# Side-chain swaps in a minibinder against UPF0102 protein SAMN06265182_1633

The surface covered by the binder on the bacterial UPF0102 protein SAMN06265182_1633 comprised one face of a helix, neighbouring strands and loops, and the C-terminal segment. The 74-residue minibinder met it mainly through its first and third helices.

Target sequence: MKSSDIGKIFEDKAVEFLKEKGYRILDRNFRTRTGEIDIVAKDKDTVVFVEVRYRKNLSFGFPEETVNRKKMKNILSTANRYISMKNFSDFNIRFDVIAIDEKDIRHIKNAFDMDCI

Starting binder sequence: DEMSDEEFEEKLKILKEERAKILAENPNATSAELKRLALEVVERRFGLESQANRELVLFFQTSVVNTHRELQAQ

The two are predicted to dock like this:
Amino acid sequence: MKSSDIGKIFEDKAVEFLKEKGYRILDRNFRTRTGEIDIVAKDKDTVVFVEVRYRKNLSFGFPEETVNRKKMKNILSTANRYISMKNFSDFNIRFDVIAIDEKDIRHIKNAFDMDCI
Amino acid sequence: DEMSDEEFEEKLKILKEERAKILAENPNATSAELKRLALEVVERRFGLESQANRELVLFFQTSVVNTHRELQAQ
């Protein structure tokens, strides 16, 4: 199985997890020149930009669950593009992480707010 | 990349302070009012000529609105 196929399997799991929680999936794999957003979803009045990560089992931790600064800047650029293209400036926005391993799915809401860096 | 990680970190520290001021001075503001105030802060502190700074507007607006909602939800 290729590494891209493994990523898709985990992304598919994240999509099903979000649907089960009542989210509406708006887009997947939205790409720009500077970055990609794995899933764009809607939770009530909030447009949610979701990063999906396959993770090893680690302590409740910040390093493996936080997005590094370069990745964050790229996600911000990509999200701005999406909001502009869809004319979604009036929605509330959130940035989430879904961390998946063979045993577990963790949904970390508002995972990269200014306080989480 | 127009903004280094160090510049990004420094700007976030400034924005955290500005967020506290906005929320303290505007406890009953709507989300639209908070977004406008957040835009004005980024423009005043950093300018909007840079694409990187314009992208910070979204991040800062999101942070101000979400923090306000959390405080009201108690």
């Amino acid at each position: 199985m290729k590494s891209s196929d493994i990523g898709k399997i985990f992304e598919d799991k994240a999509v099903e997890f979000l649907k089960e929680k009542g989210y509406r999936i708006l887009d997947r794999n939205f790409r720009t020149r500077t970055g990609e957003i794995d899933i764009v979803a809607k939770d009530k009045d909030t447009v949610v930009f979701v990063e999906v990560r396959y993770r090893k089992n680690l302590s409740f931790g910040f390093p493996e669950e936080t997005v590094n600064r370069k990745k964050m800047k790229n996600i911000l650029s990509t999200a701005n593009r999406y909001i502009s293209m869809k004319n979604f400036s009036d929605f509330n926005i959130r940035f989430d992480v879904i961390a998946i391993d063979e045993k577990d799915i963790r949904h970390i809401k508002n995972a990269f707010d200014m306080d989480c860096i | 990349d127009e903004m280094s990680d160090e510049e990004f970190e420094e700007k976030l520290k400034i924005l955290k302070e500005e967020r506290a001021k906005i929320l303290a001075e505007n406890p009953n503001a709507t989300s639209a009012e908070l977004k406008r105030l957040a835009l004005e802060v980024v423009e005043r502190r950093f300018g909007l000529e840079s694409q990187a700074n314009r992208e910070l507007v979204l991040f800062f607006q999101t942070s101000v609105v979400n923090t306000h909602r959390e405080l009201q939800a108690q």

All structures and outcomes were computed predictions, and none was measured in an experiment. Each design made one swap in the parent, meaning the best binder up to that point, and a swap was carried forward only where stated.

(1) L58Q replaced a helix 3 leucine that lay against target A79, N80 and I83. This variant was predicted to be a weaker binder than the parent. Glutamine kept N80 and I83 but lost A79, and hydrogen bonds from binder K35 to target S89 and binder S63 to target D113 disappeared. A polar amide probably suited this largely nonpolar patch poorly.

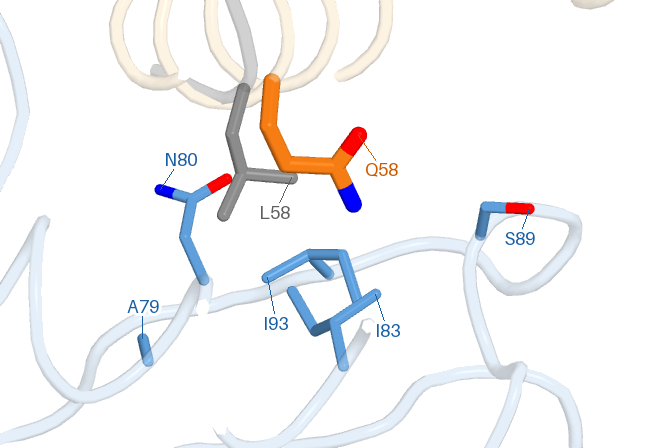
L58Q beside target A79, N80, I83, S89 and I93, with the old side chain gray, the new one orange and target residues blue. Dashes in these pictures mark polar contacts in a single prediction; some don't hold up in repeat predictions, and the text doesn't count them.

(2) K16L changed a helix 1 lysine that rested on target M114 and hydrogen-bonded to its backbone. Modelled binding was essentially unchanged. Leucine gave up the hydrogen bond but touched both M114 and D115, so the added packing may have offset the loss.

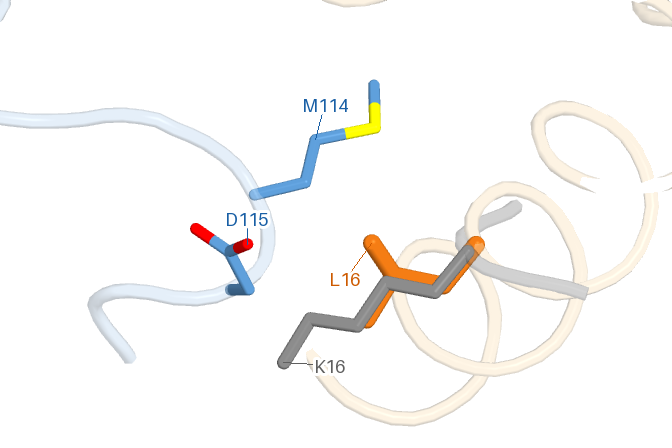
K16L with target M114 and D115.

(3) S4T altered a serine in the binder's N-terminal loop that only grazed target K73. The swap amounted to a neutral edit for predicted binding. Threonine stayed just as peripheral, its extra methyl group apparently finding little to engage.

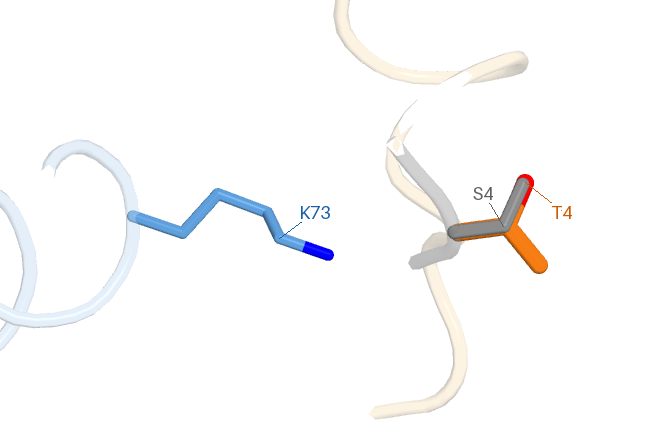
S4T with target K73.

(4) L58H put histidine in place of the leucine touching target A79, N80 and I83. In the prediction, this design performed worse than the parent. Histidine kept I83 and hydrogen-bonded to the target S89 backbone, but left A79 and N80, while binder K35 lost its bonds to the target S89 and F91 backbones. New polar contacts seemingly could not make up for leucine's fit against the helix.

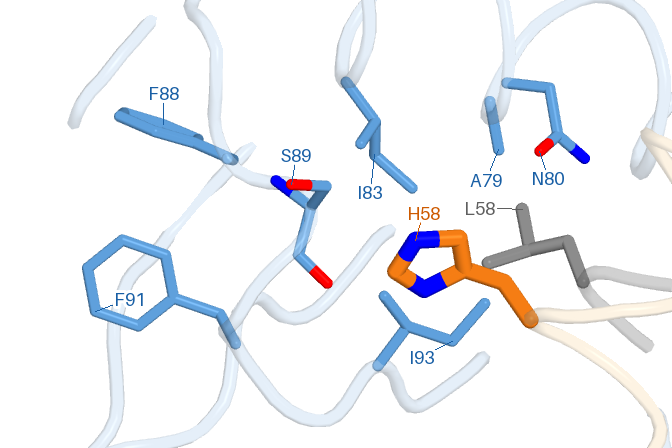
L58H with target A79, N80, I83, S89 and neighbouring residues.

(5) E70D shortened a glutamate late in helix 3 that made only glancing contact with target N110. Computed affinity appeared about the same as the parent's. Aspartate had no persistent target contact, suggesting that little depended on this side chain.

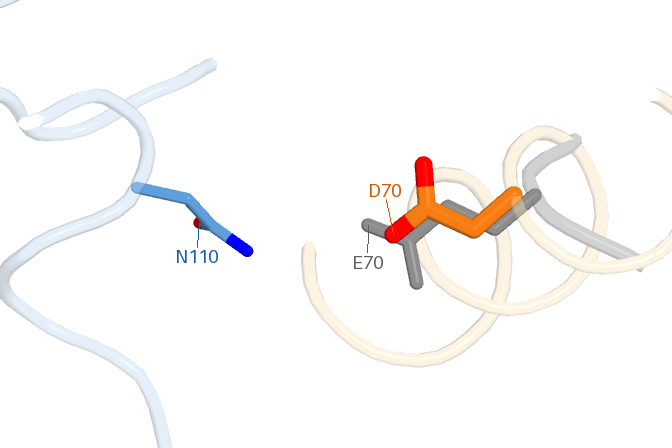
E70D with target N110.

(6) L12V trimmed a helix 1 leucine seated against target M114 and I117. The variant was predicted to be a far stronger binder and became the parent. Valine retained both contacts, and binder E9 now also reached I117. The smaller nonpolar side chain may have let helix 1 settle better against the target's C-terminal segment, although so modest a contact change did not fully explain the large gain.

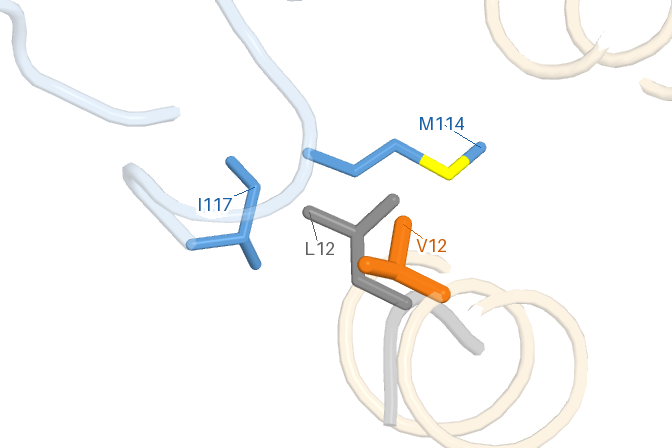
L12V with target M114 and I117.

(7) T62V exchanged a hydroxyl for a methyl group on a helix 3 residue resting on target I93. Predicted binding remained about level. Valine touched target F95 as well as I93, without evident benefit. The branched shape shared by threonine and valine probably mattered more than their polarity.

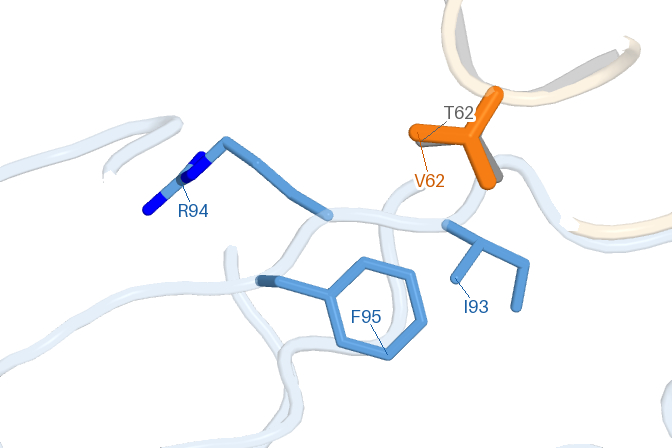
T62V with target I93, R94 and F95.

(8) S31E replaced a helix 2 serine that brushed target N92. The swap was a downgrade to modelled binding. Glutamate brought its negative charge near target D45, making repulsion a likely cause. Elsewhere, binder F8 lost contact with target L76, binder L58 with target A79, and binder K35 with the target S89 backbone.

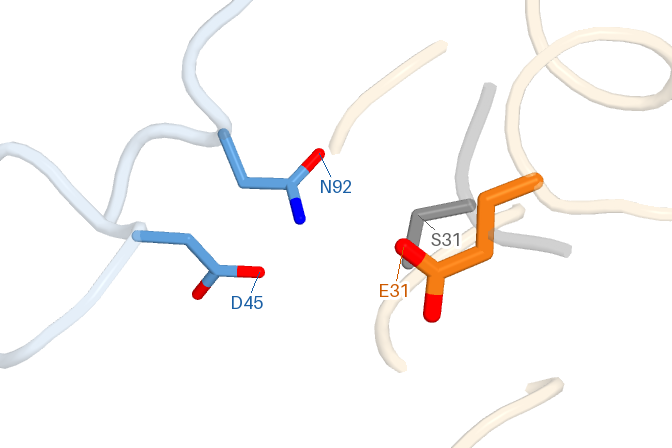
S31E with target D45 and N92.

(9) V57L enlarged a helix 3 valine that had no lasting contact with the target. This design performed better than the parent in the prediction and was carried forward. Leucine also stayed off the target, but its binder neighbour L58 gained contact with target I83. The benefit was presumably indirect, arising from packing within the binder or from leucine's greater preference for helices.

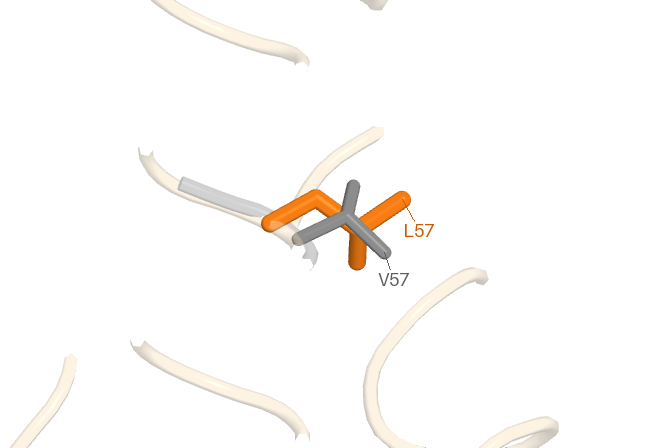
V57L, with no target residue near enough to be drawn.

(10) E55D shortened a helix 3 glutamate that lay against target S77 and N80 and hydrogen-bonded to S77. Predicted affinity appeared higher, and this design became the parent. Aspartate sat against target L76 and S77 and hydrogen-bonded to N80 instead. The binder R54 backbone also bonded to N80, and binder D5 and F8 gained contact with target R69. The shorter acid may have allowed closer seating along the target helix.

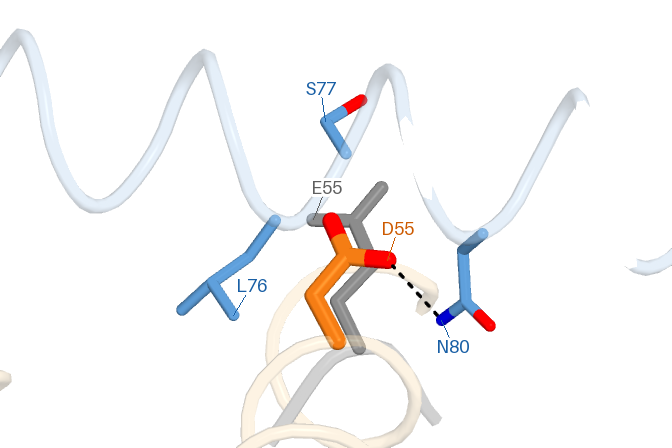
E55D with target L76, S77 and N80.

(11) S4R placed arginine at the loop serine that skimmed target K73. The variant was expected to bind about as effectively as the parent. Arginine likewise scarcely met K73, and probably had room to keep its positive charge away from that lysine.

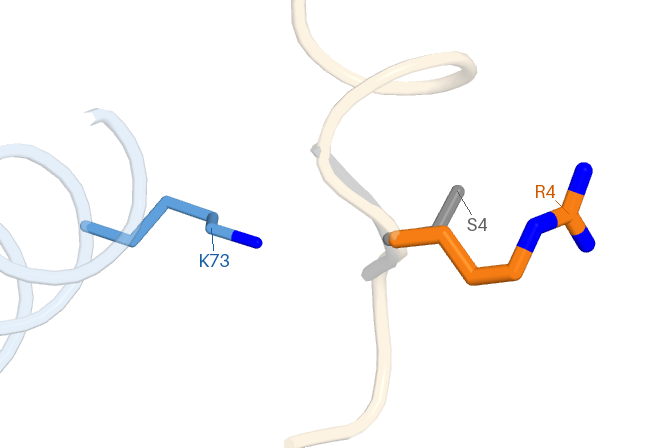
S4R with target K73.

(12) L58E introduced an acid at the leucine that, in this parent, contacted target A79, N80, I83 and I93. Predicted binding was severely impaired. Glutamate retained only I83. Binder D5 and F8 also lost their packing against target R69, and binder R19 lost its salt bridge to target D113. The cost of stripping water from a carboxylate in a mostly nonpolar site was the likely reason.

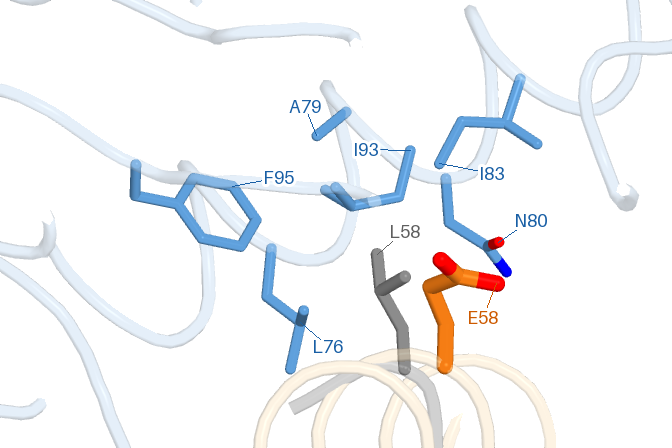
L58E with target L76, A79, N80, I83, I93 and F95.

(13) S31N substituted a neutral amide for the serine at the fringe of target N92. For computed binding, the swap counted as neutral. Asparagine hydrogen-bonded to N92, while binder L58 lost contact with target I93. A hydrogen bond at the rim, where water competes, may have been worth little.

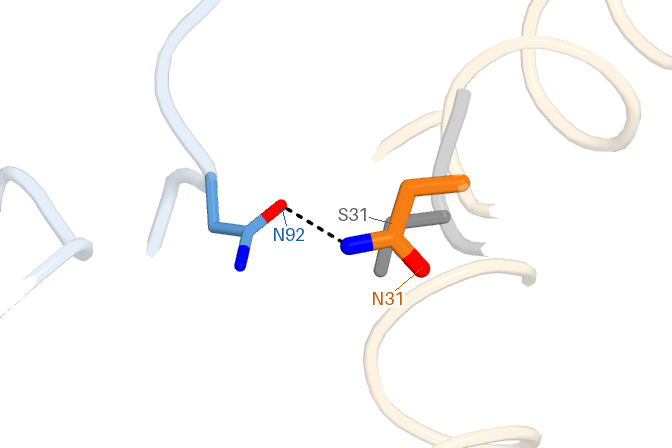
S31N with target N92.

(14) N66Q lengthened a helix 3 asparagine that hydrogen-bonded to the backbone of target I93. The modelled design performed on par with the parent. Glutamine dropped that bond and leaned on target R94 and N110, apparently an even trade.

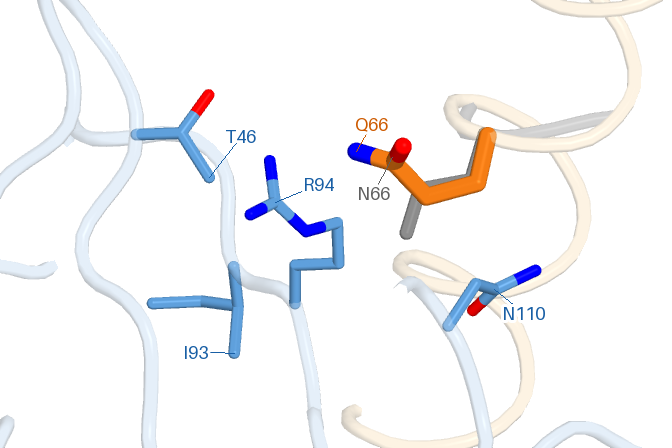
N66Q with target T46, I93, R94 and N110.

(15) R54Y replaced a helix 3 arginine whose backbone hydrogen-bonded to target N80. Predicted affinity seemed much the same as the parent's. Tyrosine preserved the bond, which needed no particular side chain, and added packing against N80. Binder L58 gained target L76 and F95, but binder R19 and S63 lost their polar links to target D113, so the changes may have cancelled.

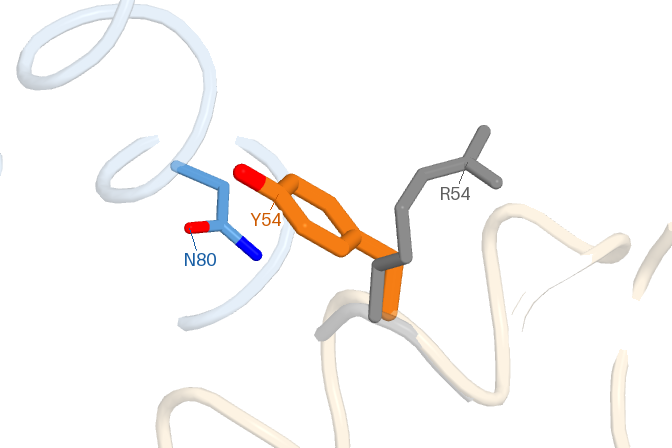
R54Y with target N80.

(16) S31V put a small nonpolar residue at the serine lightly touching target N92. The variant was predicted to be an equally effective binder. Valine also made only marginal contact with N92. Its tolerance, like that of asparagine, supported charge as the explanation for the glutamate result, although length could also have contributed.

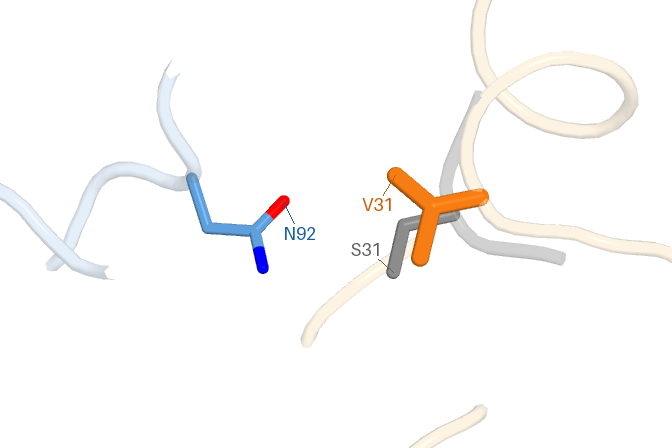
S31V with target N92.

(17) S63Y enlarged a helix 3 serine that hydrogen-bonded to target D113 and touched M114. Binding, as computed, was effectively unchanged. Tyrosine spread over target D113, M114 and D115 and hydrogen-bonded to D115, but binder R19 lost its salt bridges to both aspartates. The ring appeared to gain its contacts at the arginine's expense.

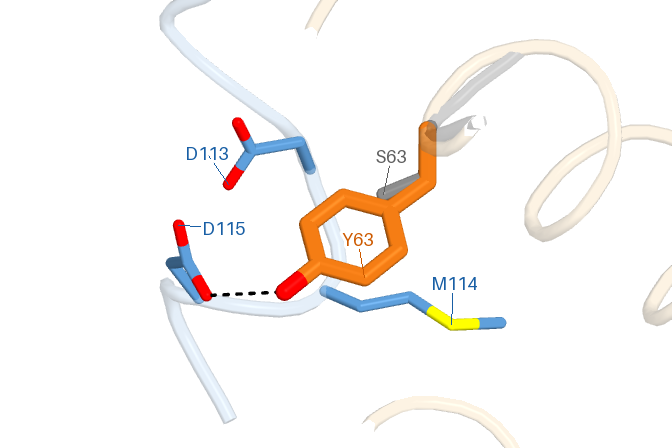
S63Y with target D113, M114 and D115.

(18) L58F installed an aromatic ring at the leucine lying among target A79, N80, I83 and I93. This was a neutral swap for predicted binding. Phenylalanine kept those partners and added target F95, while links from binder R19 to target D113 and binder R54 to target N80 were lost. Given the glutamine, histidine and glutamate results, the site seemed to favor nonpolar character without rewarding extra bulk.

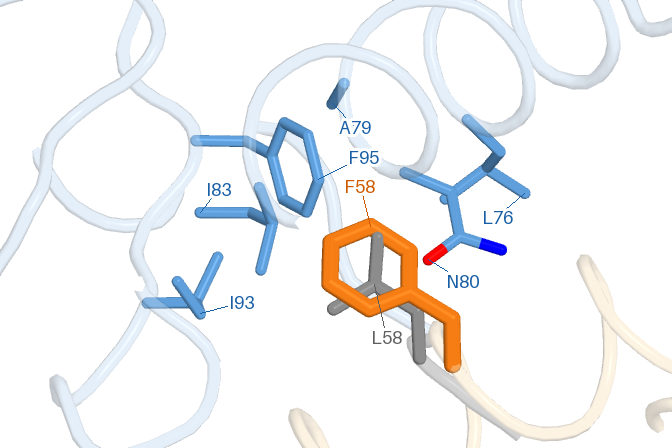
L58F with target L76, A79, N80, I83, I93 and F95.

The best binder overall was design 10, which combined L12V, V57L and E55D. It was predicted to bind far better than the starting sequence, and its interface was modelled with confidence.

Final binder sequence: DEMSDEEFEEKVKILKEERAKILAENPNATSAELKRLALEVVERRFGLESQANRDLLLFFQTSVVNTHRELQAQ

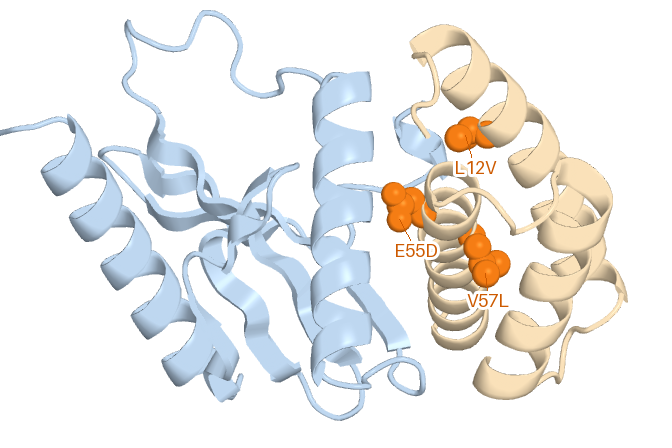
The whole final complex, with the target pale blue, the binder pale orange and side chains that differ from the start shown as orange spheres.

Taken together, the predictions favored a nonpolar core with well-fitted side chains. Binder position 58 called for a hydrophobic residue, leucine or phenylalanine, against target A79, I83 and I93. Shorter residues were preferred at position 12, with valine against target M114 and I117, and at position 55, with aspartate bonding to target N80. Leucine was favored over valine at 57 despite lying off the interface, and either threonine or valine served at 62. Binder F8, L15, F59 and F60 completed the modelled core, bordered by salt bridges from binder D5 and E9 to target K73 and R69, from binder R19 to target D113 and D115, and from binder R69 to target D45; none of these was varied.

The predictions argued against polar residues, and especially an acid, at binder position 58, and against a negative charge at 31 near target D45. Binder positions 4, 16, 54, 63, 66 and 70 tolerated the swaps tried, but added contacts brought no predicted advantage where they lay at the rim or displaced existing ones.